User: One residue stands out at this site on the flagellar export chaperone FliS from Methylophilaceae: a lysine in a helix, which two neighboring aspartates of a 92-residue minibinder both reach. I'd like to go through swaps in that binder and learn what each does.
Target sequence: MFGTQTLGVQAYARIGLETGVAASNPHQLIVMLYDGALTACRSALVRLQSQDLGQKSADLSKAIIIIENGLRQSLDKEAGGSLADSLDSLYGYMVDKLFRANLDNDRAAIEEVIALLADIRGAWLAIATPAMPASGLAAYAAPSTANAPFRA
Starting binder: SHAELVARYASALRTLAADYDEKMRERGLDGARRRFLSVADRQIDALPYLPTNTEFLKRLVGFVQIDDVLDQVDDDDEAVARINATLDWLEQ

Here is the predicted structure of the unmutated complex.
């Protein structure tokens, strides 16, 4: 029977194989960035709880980089409709929230960003691998925070 | 502009690389550490010449995956193997 470490390595090997092929599409890369940001935020919560503040800050810095440089920068502002504008504003909100949470050790702020990232990730999965036409409509109707004006 | 995008990605990747350098040093992964720093420098130096946004995303994904290995894989030999595989992928 294989140990837990062996199973964990096999799971990463599958992900690495998908990203290691030249045929990786942009949607898959975006979903992987959401997963990375979520993992970093969740790790930051654990490290905040255990008072590992140095590693907590590194985790939040990683999440900020993924959201700003990966997710936000990948938006097509020139071709994007109101959805691209809404996501841009929401990503900016998340980055500001995490930056402040890092300074203030604010657990609730990190949890809010996790919830937002998880909701948006779900919408991106529906777009990248549509199962039914209703999935496309659900992705269009993105979570209420994605439609809310929150830029000053 | 292209130059601003390159500068922002370079800054982001260098920030991540500095964190990973420290983690690998503390864990005693000297061979993987030296290779990582060399590959990271080449990937960052290549940024101005990359043709599409997808190539920038590939670099960010690869760096993120290395950190995930360092955080989640306790066996040093397996961690090094996964890091080297990701570095091979980045240099394709």
């Amino acid at each position: 029977m294989f140990g837990t470490q062996t199973l964990g390595v096999q799971a990463y090997a599958r992900i690495g194989l998908e990203t290691g092929v030249a045929a990786s599409n942009p949607h898959q890369l975006i979903v992987m960035l959401y997963d990375g940001a979520l993992t970093a935020c969740r790790s930051a919560l654990v490290r905040l709880q255990s008072q590992d503040l140095g590693q907590k800050s590194a985790d939040l810095s990683k999440a900020i980089i993924i959201i700003e440089n990966g997710l936000r920068q990948s938006l097509d502002k020139e071709a994007g409709g109101s959805l691209a504008d809404s996501l841009d504003s929401l990503y900016g909100y998340m980055v500001d929230k995490l930056f402040r949470a890092n300074l203030d050790n604010d657990r609730a702020a990190i949890e809010e960003v996790i919830a937002l990232l998880a909701d948006i990730r779900g919408a991106w999965l529906a777009i990248a691998t549509p199962a039914m036409p209703a999935s496309g409509l659900a992705a269009y109707a993105a979570p209420s925070t994605a439609n809310a004006p929150f830029r000053a | 502009s292209h130059a601003e995008l390159v500068a922002r990605y370079a800054s982001a990747l260098r920030t991540l690389a500095a964190d990973y350098d420290e983690k690998m040093r503390e864990r005693g992964l000297d061979g993987a550490r030296r290779r990582f720093l060399s590959v990271a420098d080449r990937q960052i130096d290549a940024l101005p010449y990359l043709p599409t946004n997808t190539e920038f995303l590939k670099r960010l994904v690869g760096f993120v995956q290395i950190d995930d290995v360092l955080d989640q894989v306790d066996d040093d030999d397996e961690a090094v193997a996964r890091i080297n595989a990701t570095l091979d992928w980045l240099e394709q």

Advisor: That lysine is the target's Lys62. Around it lie a greasy strip (Leu29, Met32, Leu33, Ile65, Ile66) and a polar edge (Asn69, Gln73, Ser74). The binder covers them with its helices 1 and 3, while Trp89 on helix 4 reaches a nearby loop. Everything here, structures and outcomes alike, is computed; nobody has measured any of it. Each mutant is compared with the baseline, the best design so far.

User: Start with Glu26Arg, on helix 1. The glutamate has no steady contact with the target. Would Glu26Arg be a gain or a loss for binding to the target?

Advisor: A gain, and a large one by prediction, so arginine 26 joins the baseline. The new side chain has no steady target contact either, and hydrogen bonds from the binder's Gln65 and Trp89 to the target's loop drop out. The contacts don't explain the result. The swap does turn a negative charge positive, which may act at longer range or within the binder itself.

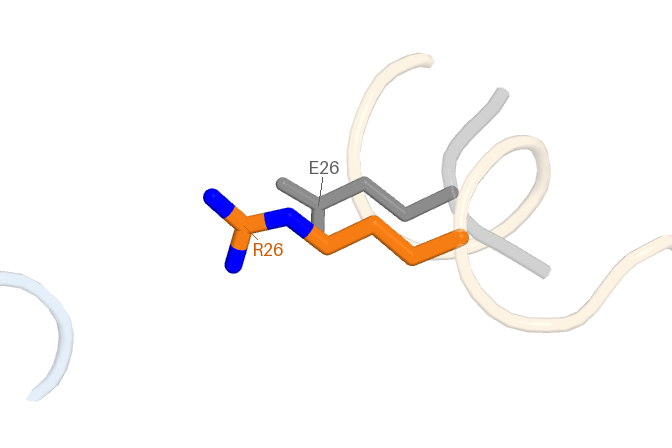
Close-up of Glu26Arg, with the old side chain in gray, the new one in orange and the target in blue; no target residue is close enough to be drawn. The close-ups each come from a single predicted structure, whose polar contacts are dashed; the text goes by what most predictions agree on, which may be fewer bonds.

User: Next, Gln65Lys on helix 3. The glutamine now only brushes the target's Tyr12 and Ala13. Verdict on Gln65Lys?

Advisor: Detrimental, the predictions say, by a plain margin; the baseline keeps glutamine. Lysine finds no steady contact and the binder shifts, though Leu57 picks up packing on the target's Ser74. Probably the added charge has no partner here to repay it.

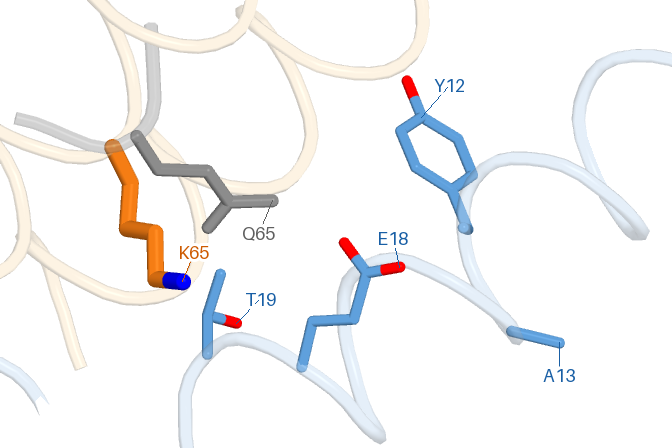
Close-up of Gln65Lys, with the target's Tyr12, Ala13, Glu18 and Thr19.

User: Now two swaps together on helix 3: Asn53Gln and Leu57Phe. Asn53 lightly touches the target's Gln73 and Ser74, and Leu57 packs against Leu29 and Gly70. Would the pair help or hurt the interaction with the target?

Advisor: Hurt, and badly, in the modelled ranking, so neither is kept. Gln53 packs on Ser74, and Phe57 on Leu29, Ile30 and Ser74. Elsewhere, Leu16 loses its packing on Lys62, and Asp71 its salt bridge with the target's Arg47. Both new side chains are larger, so crowding may be the cause, but the pair can't be separated.

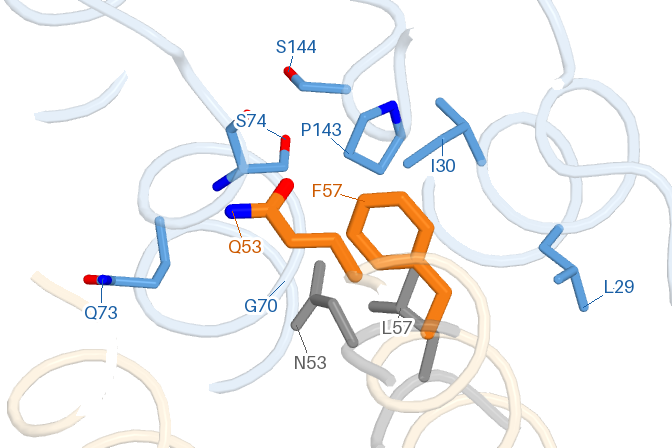
Close-up of Leu57Phe and Asn53Gln, with the target's Leu29, Ile30, Gly70, Gln73, Ser74, Pro143 and Ser144.

User: Back to that lysine. Asp68 on helix 3 forms a salt bridge with Lys62. Would Asp68Ser be a gain or a loss for binding to the target?

Advisor: A loss, predicted to be plain rather than large; the aspartate stays in the baseline. Ser68 makes no steady contact, the binder shifts, and Asp71 also loses its salt bridge with Arg47. Serine is polar but carries no charge, so it can't replace the attraction to lysine, which is the likely reason.

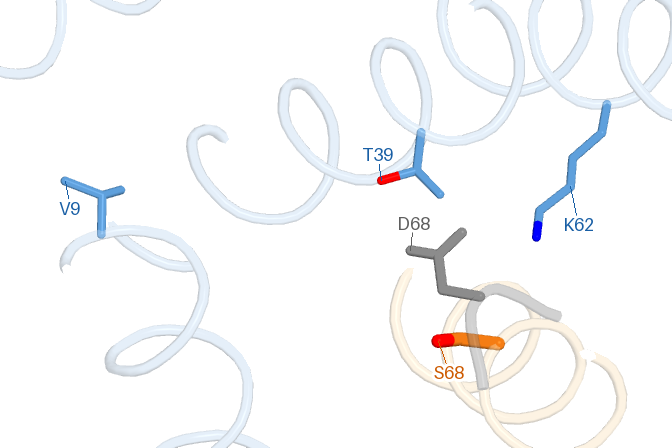
Close-up of Asp68Ser, with the target's Val9, Thr39 and Lys62.

User: Consider Leu5Trp, near the start of helix 1. The leucine packs on the target's Gln73. Verdict on Leu5Trp?

Advisor: Neutral: the mutant is predicted to rank about level, so the baseline is unchanged. Trp5 still packs on Gln73 and adds hydrogen bonds to it, from its side chain and its own backbone. But the binder shifts, and Tyr9 loses its hydrogen bond to the backbone of Asn69. Gains and losses may simply cancel.

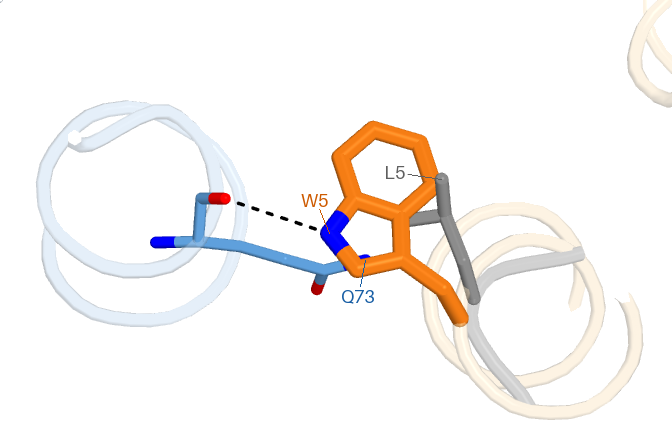
Close-up of Leu5Trp, with the target's Gln73.

User: Three swaps at once: Leu5Lys, Lys58Tyr and Gln65Arg. Leu5 packs on Gln73, Lys58 grazes Leu29, and Gln65 grazes Tyr12 and Ala13. Would this trio help or hurt the interaction with the target?

Advisor: Hurt, by a large predicted margin, and the baseline stands. All three new side chains make only slight contact: Lys5 with Gln73, Tyr58 with Ser24, Arg65 with Met32. The binder moves, and Thr54 and Leu57 now lean on the target's Ile15. Two added positive charges without an acidic partner may contribute, though no single swap can be blamed.

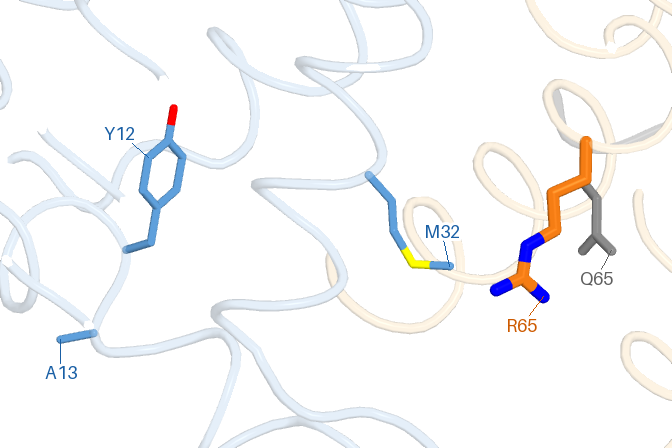
Close-up of Gln65Arg, with the target's Tyr12, Ala13 and Met32.

User: How about Asp19Tyr on helix 1 with Leu57Met on helix 3? Asp19 only skims Gln55 and Ala58, while Leu57 packs on Leu29 and Gly70. Would the pair be a gain or a loss for binding to the target?

Advisor: A loss, and a heavy one in the predictions; neither swap is carried forward. Yet Met57 packs on more residues than before: Leu29, Ile30, Leu33 and Ser74. Tyr19 merely grazes Ser61. In the shifted pose, Leu16 lets go of Lys62 and Asp71 of Arg47. Those losses may outweigh the extra greasy contact.

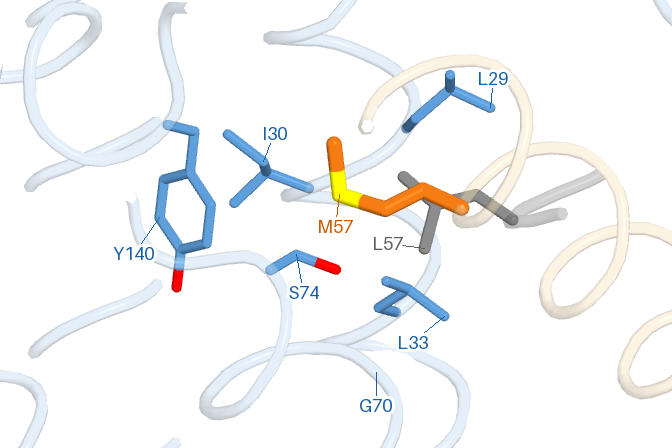
Close-up of Leu57Met, with the target's Leu29, Ile30, Leu33, Gly70, Ser74 and Tyr140.

User: A single swap again, Thr15Met on helix 1. The threonine packs on the target's Ile65. Verdict on Thr15Met?

Advisor: Detrimental, to a plain degree, as modelled; threonine remains. Met15 is greasier but only grazes Ile65 and Ser61, and the binder shifts. Methionine is longer than threonine, and that extra length may not fit the space.

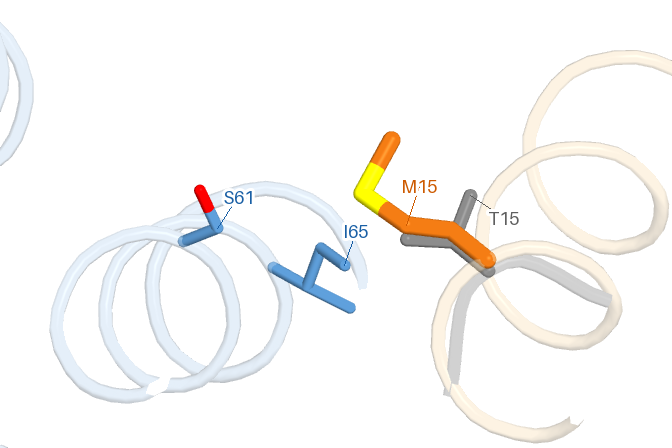
Close-up of Thr15Met, with the target's Ser61 and Ile65.

User: Then Arg8Leu, Gln72Met and Trp89Phe, on helices 1, 3 and 4. Arg8 lightly meets Glu68 and Asn69, Gln72 grazes Thr39, and Trp89 skims the loop around Gly20 and Ala23. Would these help or hurt the interaction with the target?

Advisor: Hurt, with a large predicted drop, so the baseline holds. Phe89 does pack on the target's Val21, and Leu8 hydrogen-bonds to Asn69 through its backbone, but Met72 has no steady contact and the binder shifts. Two polar side chains have become greasy, which may suit this polar edge poorly; the trio hides which swap matters.

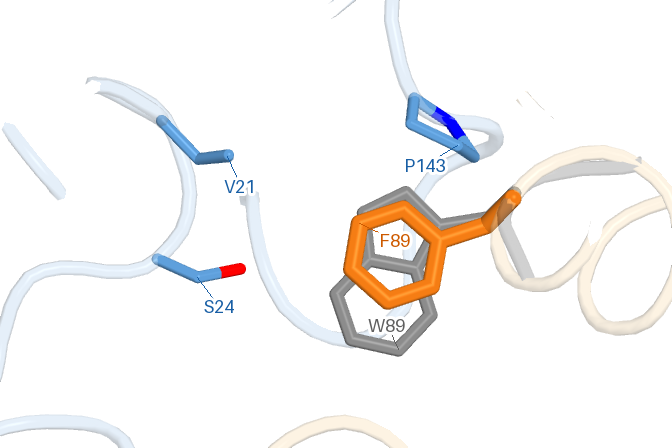
Close-up of Trp89Phe, the old binder laid onto the new pose, with the target's Val21, Ser24 and Pro143.

User: Another trio: Arg8Gln, Gly31Pro and Phe56Tyr. Arg8 grazes Glu68 and Asn69; Gly31, on helix 2, and Phe56, on helix 3, have no steady target contact. Would it be a gain or a loss for binding to the target?

Advisor: A gain, predicted to be clear though not huge, and all three join the baseline. Gln8 still only brushes Asn69, and the other two stay out of contact. The binder resettles: Asn53 now hydrogen-bonds to the backbone of Ser74, Leu57 reaches Ile30, and Ala12 packs on Asn69, while Tyr9 loses a hydrogen bond there. The better fit on helix 3 may be why, but which swap brings it is unknown.

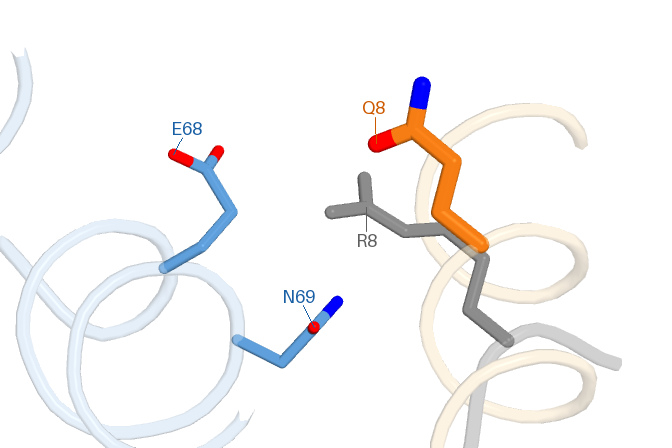
Close-up of Arg8Gln, with the target's Glu68 and Asn69.

User: On that new baseline, try Gln8Leu, Leu57Trp and Leu60Ile. Gln8 grazes Asn69, Leu57 packs on Leu29, Ile30, Gly70 and Ser74, and Leu60 packs on Leu33. Verdict on the three?

Advisor: Detrimental, and severely so in the computed ranking; the baseline doesn't move. The model can't settle on a trustworthy placement for this mutant, so there are no new contacts to read. Tryptophan is much bulkier than leucine and may not fit, but the swaps can't be told apart.

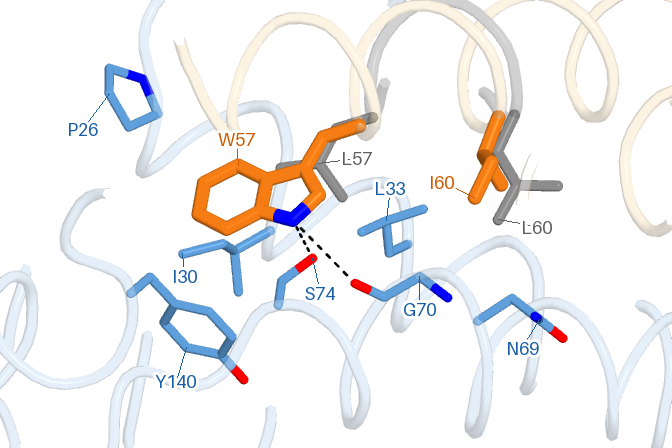
Close-up of Leu57Trp and Leu60Ile, with the target's Pro26, Ile30, Leu33, Asn69, Gly70, Ser74 and Tyr140.

User: Now Asn53Ser with Gln65Pro. Asn53 packs on Ser74 and hydrogen-bonds to it, and Gln65 now packs on Met32. Would the pair help or hurt the interaction with the target?

Advisor: Hurt, again by a wide predicted margin, and both are dropped. Neither new residue keeps a steady contact, and Leu57 loses Ile30, although Tyr9 regains its hydrogen bond to the backbone of Asn69. Serine is shorter than asparagine, and proline tends to disrupt helices; either could be responsible.

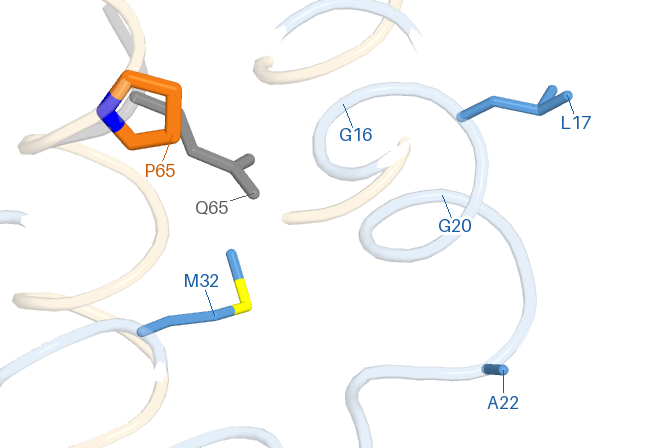
Close-up of Gln65Pro, with the target's Gly16, Leu17, Gly20, Ala22 and Met32.

User: What about Leu5Gln, Leu16Asp and Gln65Glu? Leu5 packs on Gln73, Leu16 on Lys62 and Ile65, and Gln65 on Met32. Would the set be a gain or a loss for binding to the target?

Advisor: A loss, and a large one as predicted, leaving the baseline alone. No reliable placement emerges, so the contacts are silent. One plausible factor is Asp16, which puts a charge where a greasy side chain met Ile65, but the set doesn't isolate it.

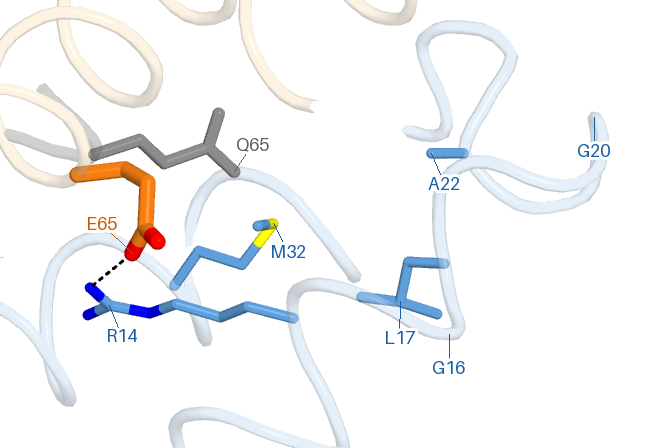
Close-up of Gln65Glu, with the target's Arg14, Gly16, Leu17, Gly20, Ala22 and Met32.

User: Two leucines next: Ala12Leu and Asp67Leu. Ala12 packs on Ile65 and Asn69, and Asp67 packs on Lys62 and forms a salt bridge with it. Verdict on this pair?

Advisor: Detrimental, by a large margin in the predictions, so alanine and aspartate stay. Once more the pose is too uncertain to read. Leu67 can't offer Lys62 a negative charge, and Leu12 is bulkier than alanine; either may matter.

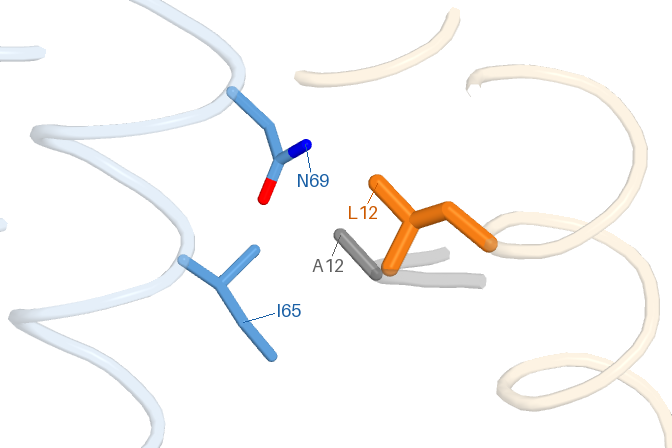
Close-up of Ala12Leu, with the target's Ile65 and Asn69.

User: Then Leu16Phe, Leu60Ala and Asp68Glu. Leu16 packs on Lys62 and Ile65, Leu60 on Leu33, and Asp68 pairs with Lys62. Would they help or hurt the interaction with the target?

Advisor: Hurt, and strongly, if the model is right; the baseline is kept. There is no dependable pose here either. Glu68 keeps the negative charge, so lost charge is an unlikely cause. Ala60 offers Leu33 less greasy surface and Phe16 is bulkier, but that remains a guess.

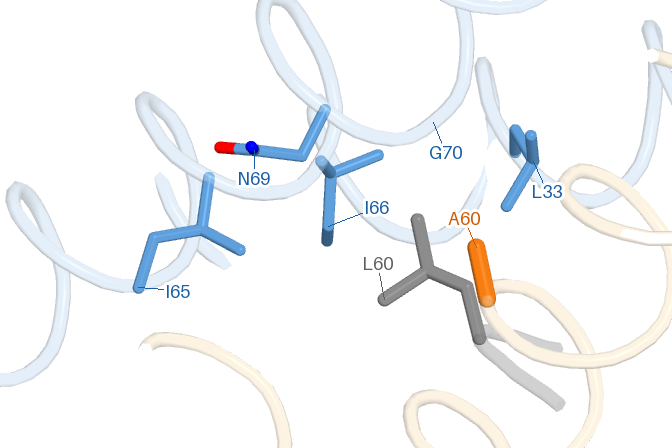
Close-up of Leu60Ala, with the target's Leu33, Ile65, Ile66, Asn69 and Gly70.

User: And Thr15Ser, Lys58Glu and Asp68Pro? Thr15 packs on Ile65, Lys58 skims Leu29, and Asp68 holds its salt bridge with Lys62. Would the trio be a gain or a loss for binding to the target?

Advisor: A loss, predicted to be plain, and nothing carries over. Ser15 only grazes Ile65, and Glu58 and Pro68 have no steady contact. The binder shifts, and Val64 loses Lys62 while Leu57 loses Ile30. Losing the negative charge opposite Lys62 probably costs something, though the other swaps may add to it.

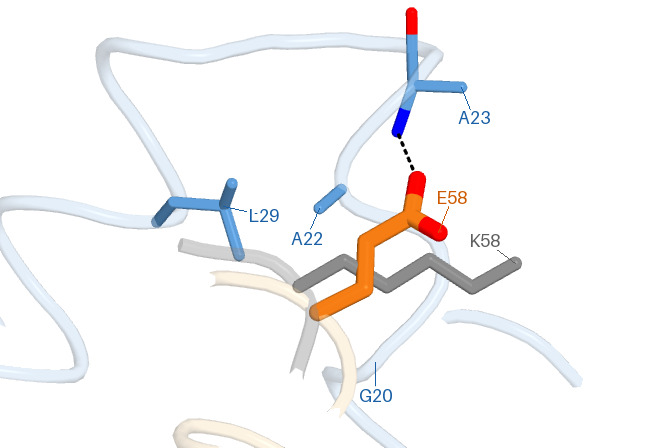
Close-up of Lys58Glu, with the target's Gly20, Ala22, Ala23 and Leu29.

User: Now Tyr9Arg on helix 1 with Arg34Glu on helix 2. Tyr9 packs on Asn69, and Arg34 has no steady target contact. Verdict on the two together?

Advisor: Beneficial, by a plain predicted margin, and both enter the baseline. Arg9 hydrogen-bonds to the target's Gln73, Glu34 stays out of contact, and Asn53 loses its hydrogen bond to the backbone of Ser74. A long, polar arginine suits a polar neighbor like Gln73, which may help, but Glu34's share is unknown.

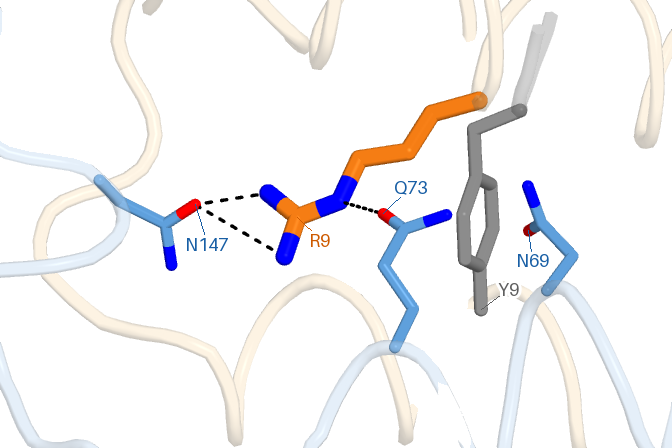
Close-up of Tyr9Arg, with the target's Asn69, Gln73 and Asn147.

User: On that baseline, take Leu5Thr and Leu57Asn. Leu5 packs on Gln73, and Leu57 on Leu29, Ile30 and Gly70. Would they help or hurt the interaction with the target?

Advisor: Neither, really: the predicted ranking is about the same, so the baseline stays. Thr5 still packs on Gln73. Asn57 packs on Leu33 and hydrogen-bonds to Ser74, and Arg9 gains hydrogen bonds to Ser74 and the backbone of Asn69, while Val64 loses Lys62. New polar contacts may be offsetting lost greasy ones.

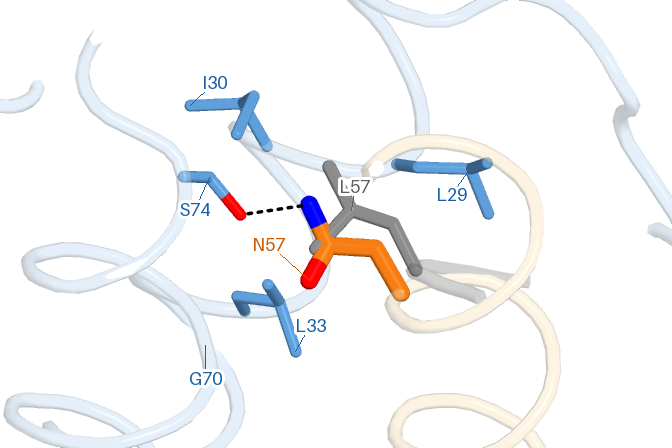
Close-up of Leu57Asn, with the target's Leu29, Ile30, Leu33, Gly70 and Ser74.

User: So which design ends up best, and what does it carry?

Advisor: The baseline from the Tyr9Arg and Arg34Glu mutant, predicted to be far better than the start. It carries Glu26Arg, Arg8Gln, Gly31Pro, Phe56Tyr, Tyr9Arg and Arg34Glu.
Final binder: SHAELVAQRASALRTLAADYDEKMRRRGLDPARERFLSVADRQIDALPYLPTNTEYLKRLVGFVQIDDVLDQVDDDDEAVARINATLDWLEQ

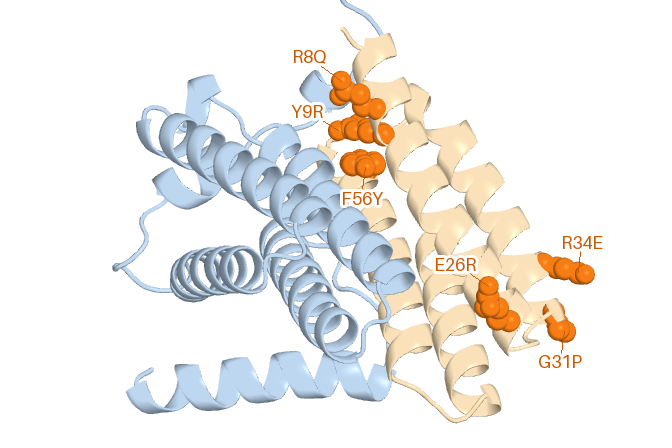
The whole final complex, target in pale blue and binder in pale orange, with the side chains that differ from the start as orange spheres.

User: What, then, does this target want from a binder?

Advisor: The predictions favor negative charge opposite Lys62. Asp67 and Asp68 both pair with it, and Asp68Ser alone is costly. Glutamate at 68 appears only in a losing set, so aspartate is the safer choice. Asp71, facing Arg47, is worth keeping too.

Along the greasy strip, Leu16, Leu60, Val61 and Val64 supply the packing. Every set that changes Leu16 or Leu60 loses, though never in isolation. Near Ile65, keep Thr15, since methionine alone hurts, and small Ala12. Position 57 is less strict: phenylalanine, methionine and tryptophan all sit in losing sets, yet asparagine, alongside Leu5Thr, holds level.

At the polar edge, Asn53 suits Ser74, and position 9 favors arginine near Gln73, tentatively, because it came with Arg34Glu. Position 5 accepts tryptophan, and threonine in a pair. Position 8 looks better as glutamine than leucine, again only from combined swaps. Keep Gln65: lysine alone hurts, and arginine, glutamate and proline all fall in losing sets.

Finally, don't look only at the interface. Glu26Arg brings a large predicted gain without touching the target, and more contacts don't guarantee a better rank, as the Leu57Met mutant shows.